# Mutating a nanobody against GH15501

The target was GH15501, a protein from Diptera (the true flies), and the sequence used here may cover only one of its domains.

Target sequence: MDLHSLFKAVLILYIIRAESSYIVNGLDLQGPIFLHEPPHRVEFSNNSGGLIECSGHGSPPPEVEWTPIPPQQDMVFQLSNGSMMFYPFTAEKYRHEVHATVYRCKLRNLVGTVLSREVHVRGGK

Starting nanobody (VHH) sequence: QVQLQESGGGLVQPGGSLRLSCAASGFTSPPYFMRWYRQAPGEEREFVAFIYSKYGVTNYADSVKGRFTISRDNGKNTLYLQMNSLKPEDTAVYFCVANDDDGKESWGQGTQVTVSS

Predicted starting complex, target first:
Amino acid sequence: MDLHSLFKAVLILYIIRAESSYIVNGLDLQGPIFLHEPPHRVEFSNNSGGLIECSGHGSPPPEVEWTPIPPQQDMVFQLSNGSMMFYPFTAEKYRHEVHATVYRCKLRNLVGTVLSREVHVRGGK
Amino acid sequence: QVQLQESGGGLVQPGGSLRLSCAASGFTSPPYFMRWYRQAPGEEREFVAFIYSKYGVTNYADSVKGRFTISRDNGKNTLYLQMNSLKPEDTAVYFCVANDDDGKESWGQGTQVTVSS
Repeated sequence: MDLHSLFKAVLILYIIRAESSYIVNGLDLQGPIFLHEPPHRVEFSNNSGGLIECSGHGSPPPEVEWTPIPPQQDMVFQLSNGSMMFYPFTAEKYRHEVHATVYRCKLRNLVGTVLSREVHVRGGK
Repeated sequence: QVQLQESGGGLVQPGGSLRLSCAASGFTSPPYFMRWYRQAPGEEREFVAFIYSKYGVTNYADSVKGRFTISRDNGKNTLYLQMNSLKPEDTAVYFCVANDDDGKESWGQGTQVTVSS
């Protein structure tokens, strides 16, 4: 085996090792999984507000999407991790379609999508 | 009666630091969602930071991110705002805000922060 053939073999092995390392380190491409899947029931009082935790892990980091989208954004704030926070509210600010409805959290990245269980919200009790 | 009392304001040079405190009393249950607002002369009130202590969640206005830290003492109804690297544009009256037992906003009287040479 001459020197050029040995060099090519070493380079090919290096490339194969780099590609295998990429494949073995699937952290660059991983479908979403829940870190905090929301519970089936969430209850909170109007004076404290509430939080529905929904977060996940994936590579790339997954986007969090809620359905239905809350119709009044001055009542709900989505945290940077995708969890949904309900602001405290007075009784006159109660809205059935916000504070007493069923939500579902979806995690999505380029690899895949996962859906949470239904989340039955009951705010104001 | 629900009461919020701010303290710790004052005059400080640019680049300096202040720590604001807000003592909360009269709440039937501890307020979990507390925040700081500020108001400069002739301007509307501006959000600074919030803490939702039950879940350990904090959030900051972009103008103060990395310079200000909101926190609460364990076991106390006292809210803090550590303000570092202060700038003249941070000059304002700072207000502590929480929600009462009916969910209505309660505001403190405010504490003056002045950042000037």

Both chains are numbered sequentially, without an antibody numbering scheme. The site on the target combined strand residues, including the hydrophobic L51, F77, L79 and M85, with loop residues at N46 to G49, S80 and Y87 to T90. The nanobody faced it with its binding loops, CDR1, CDR2 and CDR3.

All structures and binding outcomes here were predicted by computer, and none was measured in an assay. Each trial mutated the nanobody and compared the variant with the reference, the best design up to that point.

## Trial 1: G103N

G103 in CDR3 lay close to target N46, N47, P88, F89 and T90 but hardly contacted them. Against the target, G103N gave a large predicted loss in affinity and was dropped. No reliable pose emerged. Glycine fits tight spaces and allows unusual backbone angles, and the loop may have needed either property.

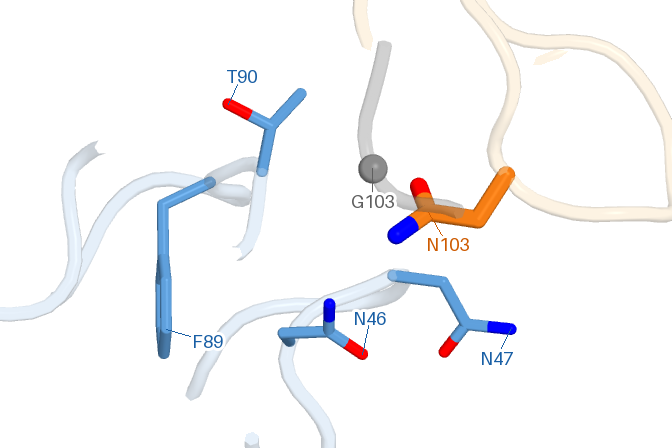
G103N near target N46, N47, F89 and T90, with the old residue in gray, the new one in orange and target residues in blue. In every panel, a dashed line is a polar contact in that particular model; the description keeps to bonds found in a majority of the models.

## Trial 2: N59I+N99S

N59 in CDR2 grazed target F77, while N99 in CDR3 rested on target P88. Versus the reference, N59I+N99S was predicted to be a far weaker binder and was discarded. The variant could not be placed with confidence. Losing a polar group at 59 or shortening the side chain at 99 might have been responsible, but the two effects could not be separated.

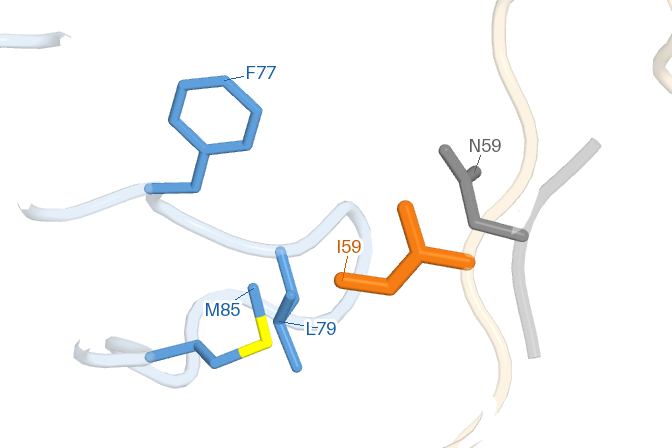
N59I with target F77, L79 and M85.

## Trial 3: G103I

G103, at the fringe of the target's N46 and P88 loops, next became isoleucine. The prediction flagged G103I as much looser than the reference, which stayed in place. Again there was no trustworthy pose. With a polar and a hydrophobic replacement faring alike, the likely problem was having a side chain here at all.

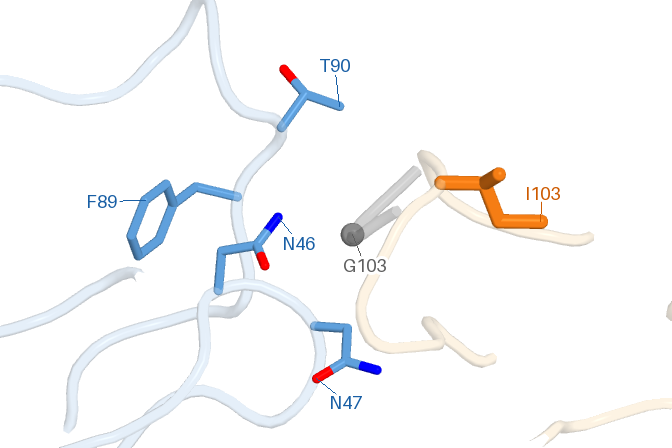
G103I, laid onto the reference pose, with target N46, N47, F89 and T90.

## Trial 4: D102Y

D102 in CDR3 hydrogen-bonded through its backbone to target N46. The D102Y variant was modelled as a far worse binder than the reference and was set aside. Its pose was uncertain. Tyrosine has the same backbone groups, so the old contact did not explain the loss; perhaps the loop could not accommodate a bulky, rigid ring.

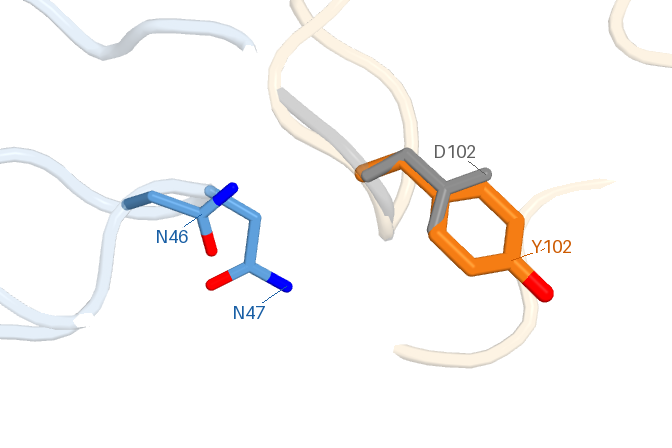
D102Y beside target N46 and N47.

## Trial 5: K104H

K104 in CDR3 only brushed target T90. K104H gave a predicted gain in affinity and became the reference.

H104 packed against T90. Elsewhere, nanobody Y32 gained a backbone hydrogen bond to target S48, and nanobody Y52 and V57 reached target L51, although F50 lost its contact with target F77. A compact, largely neutral side chain probably settled against threonine more readily than a long, charged lysine.

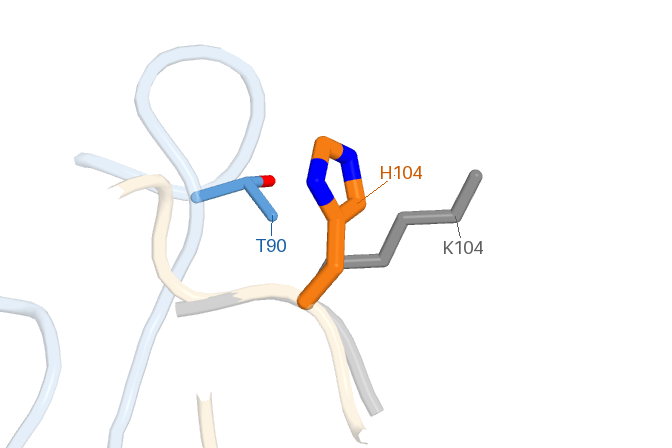
K104H beside target T90.

## Trial 6: Y52H

Y52 in CDR2 lay against target G49, G50, L51 and M85. Versus the reference, Y52H was predicted to be the stronger binder, and it was carried forward.

H52 kept the M85 contact and hydrogen-bonded to the backbone of target S48. Nanobody F50 regained target F77, while the contacts of nanobody Y32, V57 and N99 with target S48, L51 and N47, respectively, were reduced or lost. The shorter ring plausibly placed a polar nitrogen at a good distance from the target's exposed backbone.

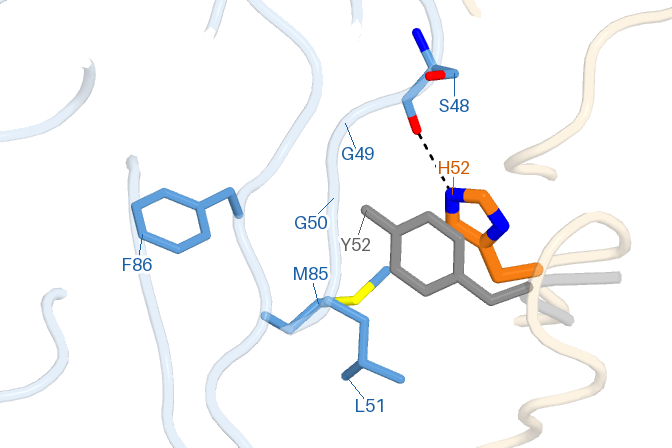
Y52H with target S48, G49, G50, L51, M85 and F86.

## Trial 7: F33L+F50L

F33 in CDR1 packed against target Y87 and P88, and F50 in CDR2 against target F77, L79 and M85. F33L+F50L was flagged as probably tighter than the reference and replaced it.

L33 added M85 to its contacts, while L50 kept F77 and M85. Nanobody Y32 reached target N47, and nanobody Y55 and N59 hydrogen-bonded to the backbones of target G49 and S80, respectively. Smaller hydrophobic side chains may have let the surfaces sit closer, though neither mutation could be credited alone.

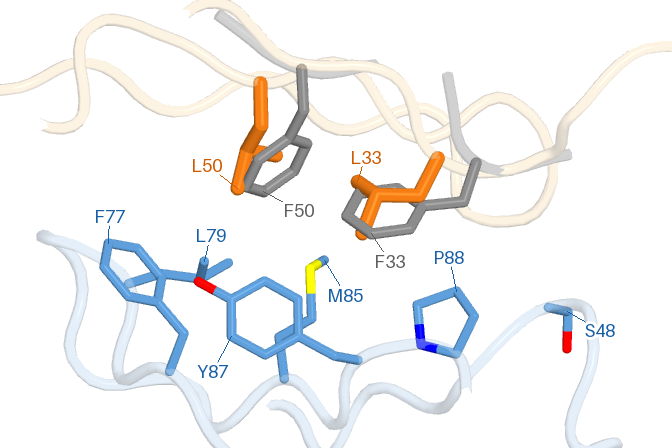
F33L+F50L with target S48, F77, L79, M85, Y87 and P88.

## Trial 8: H104Q

H104 rested against target T90. The H104Q variant was predicted to bind about as well as the reference, so histidine stayed. Glutamine made the same contact, suggesting that the ring was dispensable and that a medium-sized, neutral polar side chain was enough.

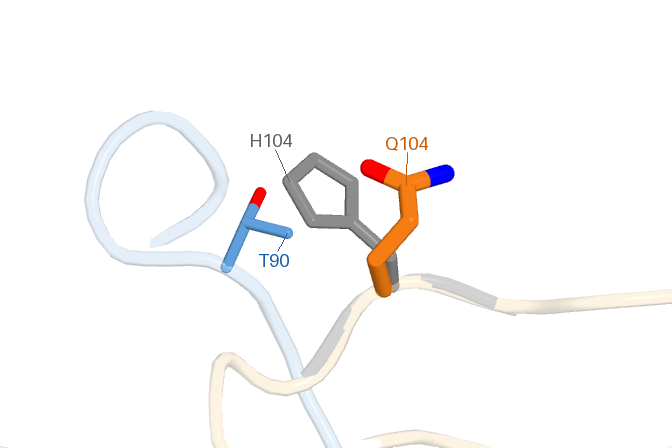
H104Q beside target T90.

## Trial 9: L33Y

L33 sat against target M85, Y87 and P88. L33Y brought a large computed loss in affinity and was not kept.

Y33 held Y87 and P88 but lost M85, which nanobody V57 picked up. Nanobody Y32 came away from target N47 and S48, and Y55 lost its hydrogen bond to target G49. The larger ring and its hydroxyl probably pushed the neighbouring contacts out of position.

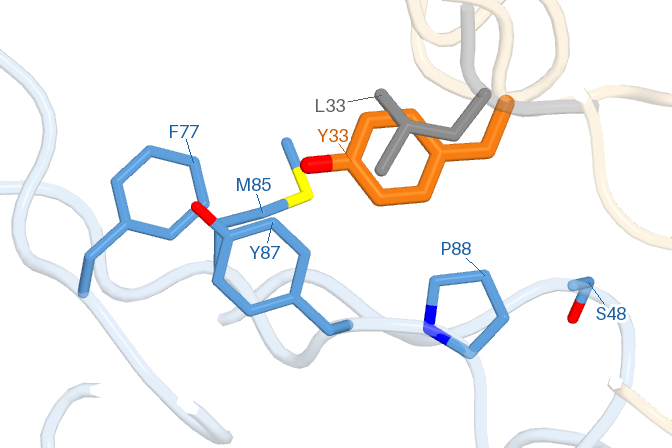
L33Y with target S48, F77, M85, Y87 and P88.

## Trial 10: R35H+D100T

R35 in CDR1 packed against target Y87, while D100 in CDR3 made only a glancing contact with target N47. Versus the reference, R35H+D100T was predicted to be much weaker and was rejected.

No dependable pose was found. Histidine may have been too short to reach Y87, or the aspartate may have helped shape CDR3. The trial could not distinguish these possibilities.

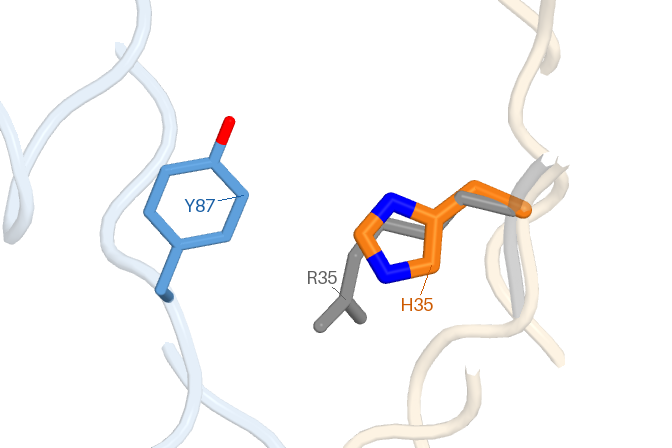
R35H, laid onto the reference pose, with target Y87.

## Trial 11: L33D

L33, in contact with target M85, Y87 and P88, was changed to aspartate. The prediction marked L33D as far looser than the reference, and leucine remained. The complex could not be modelled confidently. Burying a carboxylate among largely nonpolar side chains strips away its water with little in return, which likely explained the result.

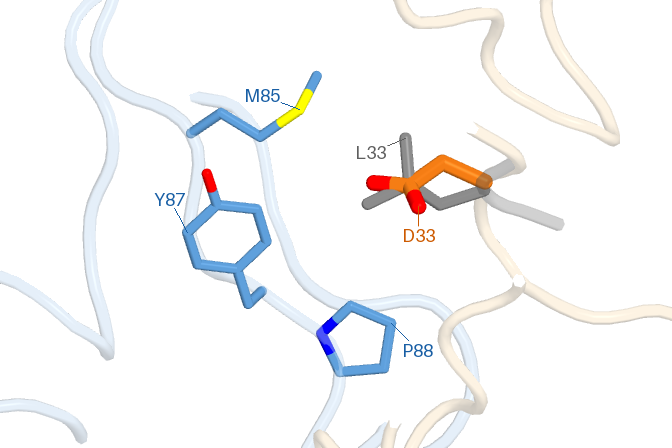
L33D, laid onto the reference pose, with target M85, Y87 and P88.

## Trial 12: D102G

D102 still made its backbone hydrogen bond to target N46. The D102G variant was modelled as about as good a binder as the reference and was not adopted. G102 preserved the bond without any side chain, so the aspartate's carboxylate apparently contributed little.

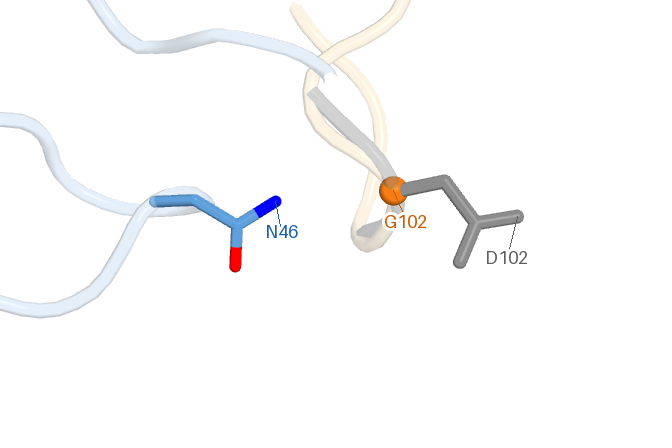
D102G beside target N46.

## Trial 13: L33I

L33, bridging target M85, Y87 and P88, was swapped for its isomer. L33I gave a predicted loss in affinity, milder than with tyrosine or aspartate, and was dropped.

I33 kept Y87 and P88 but missed M85. Isoleucine branches closer to the backbone than leucine does, so shape seemed to matter here as well as hydrophobicity.

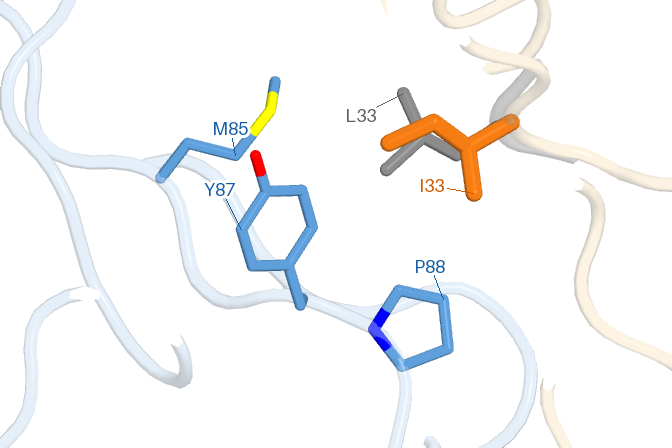
L33I with target M85, Y87 and P88.

## Trial 14: Y32T

Y32 in CDR1 lay across target N47 and S48. Versus the reference, Y32T was probably the weaker binder, according to the prediction, and tyrosine was retained.

T32 reached only S48, and nanobody Y55 lost its hydrogen bond to target G49. Threonine was likely too small to cover this loop as an aromatic ring did.

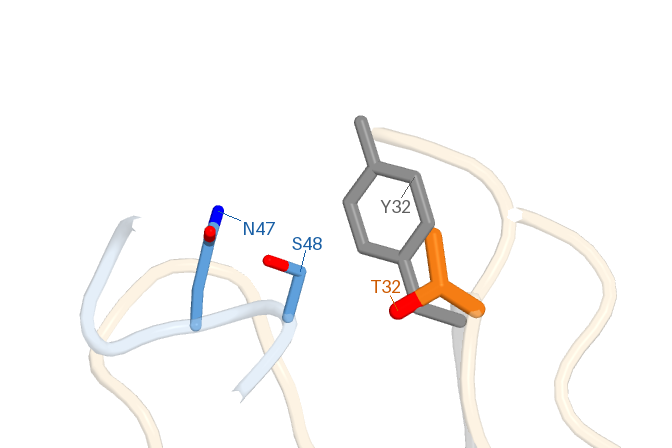
Y32T beside target N47 and S48.

## Trial 15: N59D

N59 by now packed against target L79 and hydrogen-bonded to both the backbone and side chain of target S80. N59D was flagged as probably tighter than the reference and took its place.

D59 kept these interactions and also packed against S80, while nanobody H52 added packing against target S48. A carboxylate is a stronger hydrogen-bond acceptor than an amide of similar shape, which may have suited the serine's hydroxyl and backbone NH.

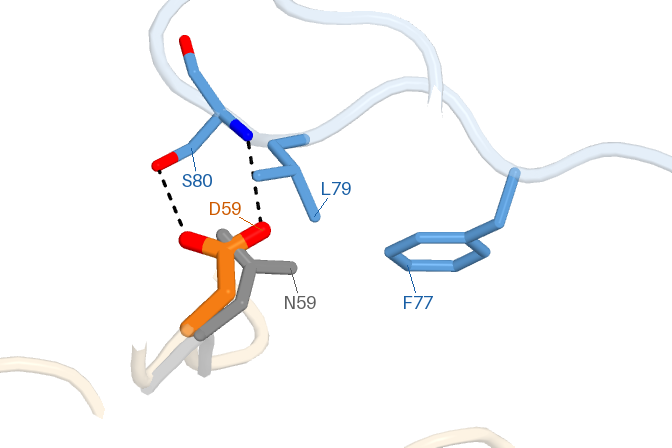
N59D with target F77, L79 and S80.

## Trial 16: Y32F

Y32 covered target N47 and S48, and this mutation removed only its hydroxyl. The Y32F variant was expected to bind about as well as the reference, which was left unchanged.

F32 kept both contacts, and nanobody K54 gained a hydrogen bond to target S48 without evident benefit. Together with Y32T, this pointed to the ring as the useful part of the residue.

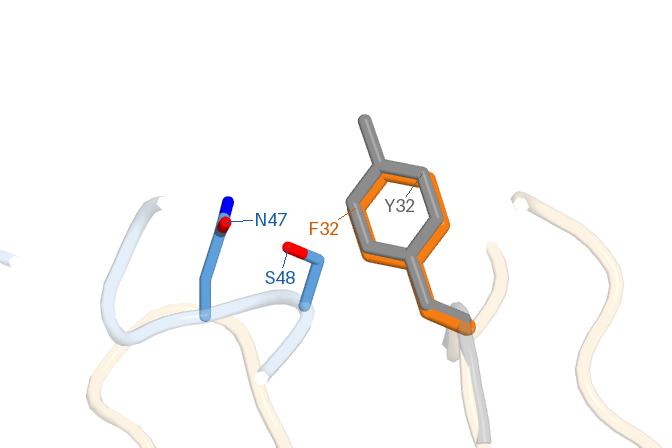
Y32F beside target N47 and S48.

## Trial 17: L50I

In the reference, L50 touched target F77, L79 and M85. L50I produced essentially no change in predicted affinity and was not carried forward.

I50 contacted only F77. Nanobody H52 lost its packing against target S48, and Y55 lost a hydrogen bond to the backbone of target L51. Nanobody V57 moved onto target L79, perhaps compensating in part, but the contacts did not fully explain the even outcome.

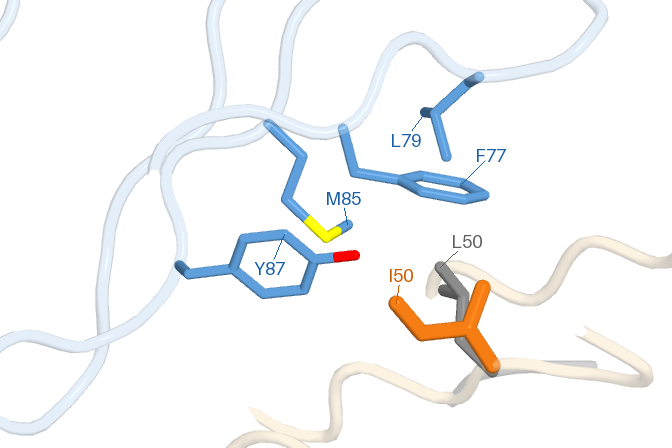
L50I with target F77, L79, M85 and Y87.

## Trial 18: D102M

D102, linked by its backbone to target N46, was changed to methionine. Versus the reference, D102M was predicted to be a roughly equal binder, so aspartate stayed.

The backbone bond survived, although nanobody H52 no longer packed against target S48. Methionine's flexibility may explain why it was tolerated where tyrosine was not, though tyrosine was tried on an earlier reference.

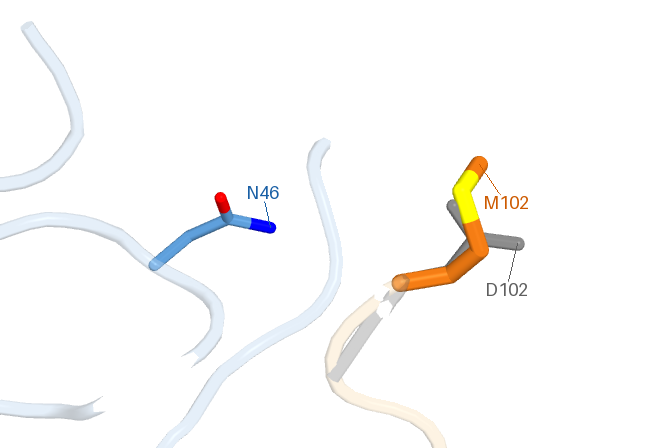
D102M beside target N46.

## The final design

The best design came from trial 15 and carried F33L+F50L+Y52H+N59D+K104H. It was predicted to bind far better than the starting nanobody, with a confidently modelled interface.

Final sequence: QVQLQESGGGLVQPGGSLRLSCAASGFTSPPYLMRWYRQAPGEEREFVALIHSKYGVTDYADSVKGRFTISRDNGKNTLYLQMNSLKPEDTAVYFCVANDDDGHESWGQGTQVTVSS

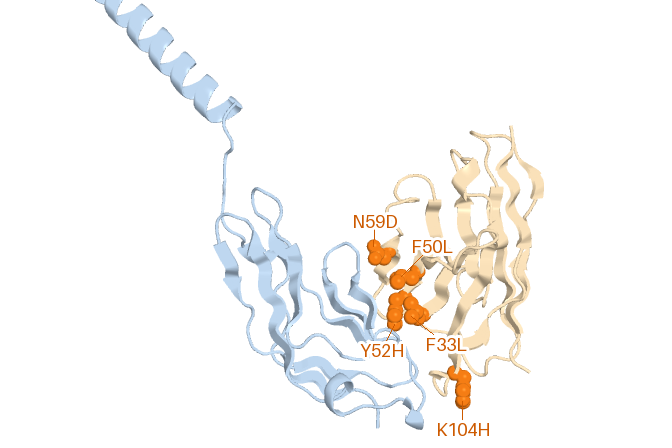
The final complex, with the target in pale blue, the nanobody in pale orange and side chains that differ from the start as orange spheres.

## What this target wants from a binder

The predictions favored moderately sized hydrophobic side chains at the centre of the interface. Nanobody position 33, against target M85, Y87 and P88, preferred leucine to isoleucine and strongly disfavored tyrosine and aspartate. Position 50, facing target F77, L79 and M85, accepted leucine or isoleucine, with framework F47 also packing against F77.

Around this core, the predictions favored polar partners for the target's loops: histidine at 52 for the S48 backbone, aspartate at 59 for S80, and histidine or glutamine at 104 for T90. Position 32 did best with an aromatic ring over target N47 and S48. Nanobody Y55 hydrogen-bonded to the backbone of target G49 and L51, and framework K65 to target S80, but neither was varied.

In CDR3, the predictions favored keeping glycine at 103 and avoiding tyrosine at 102, where aspartate, glycine and methionine all preserved the backbone bond to target N46. Nanobody R35 and N99, against target Y87 and P88, were safest left alone, although each was changed only alongside another mutation, so their individual importance remained uncertain.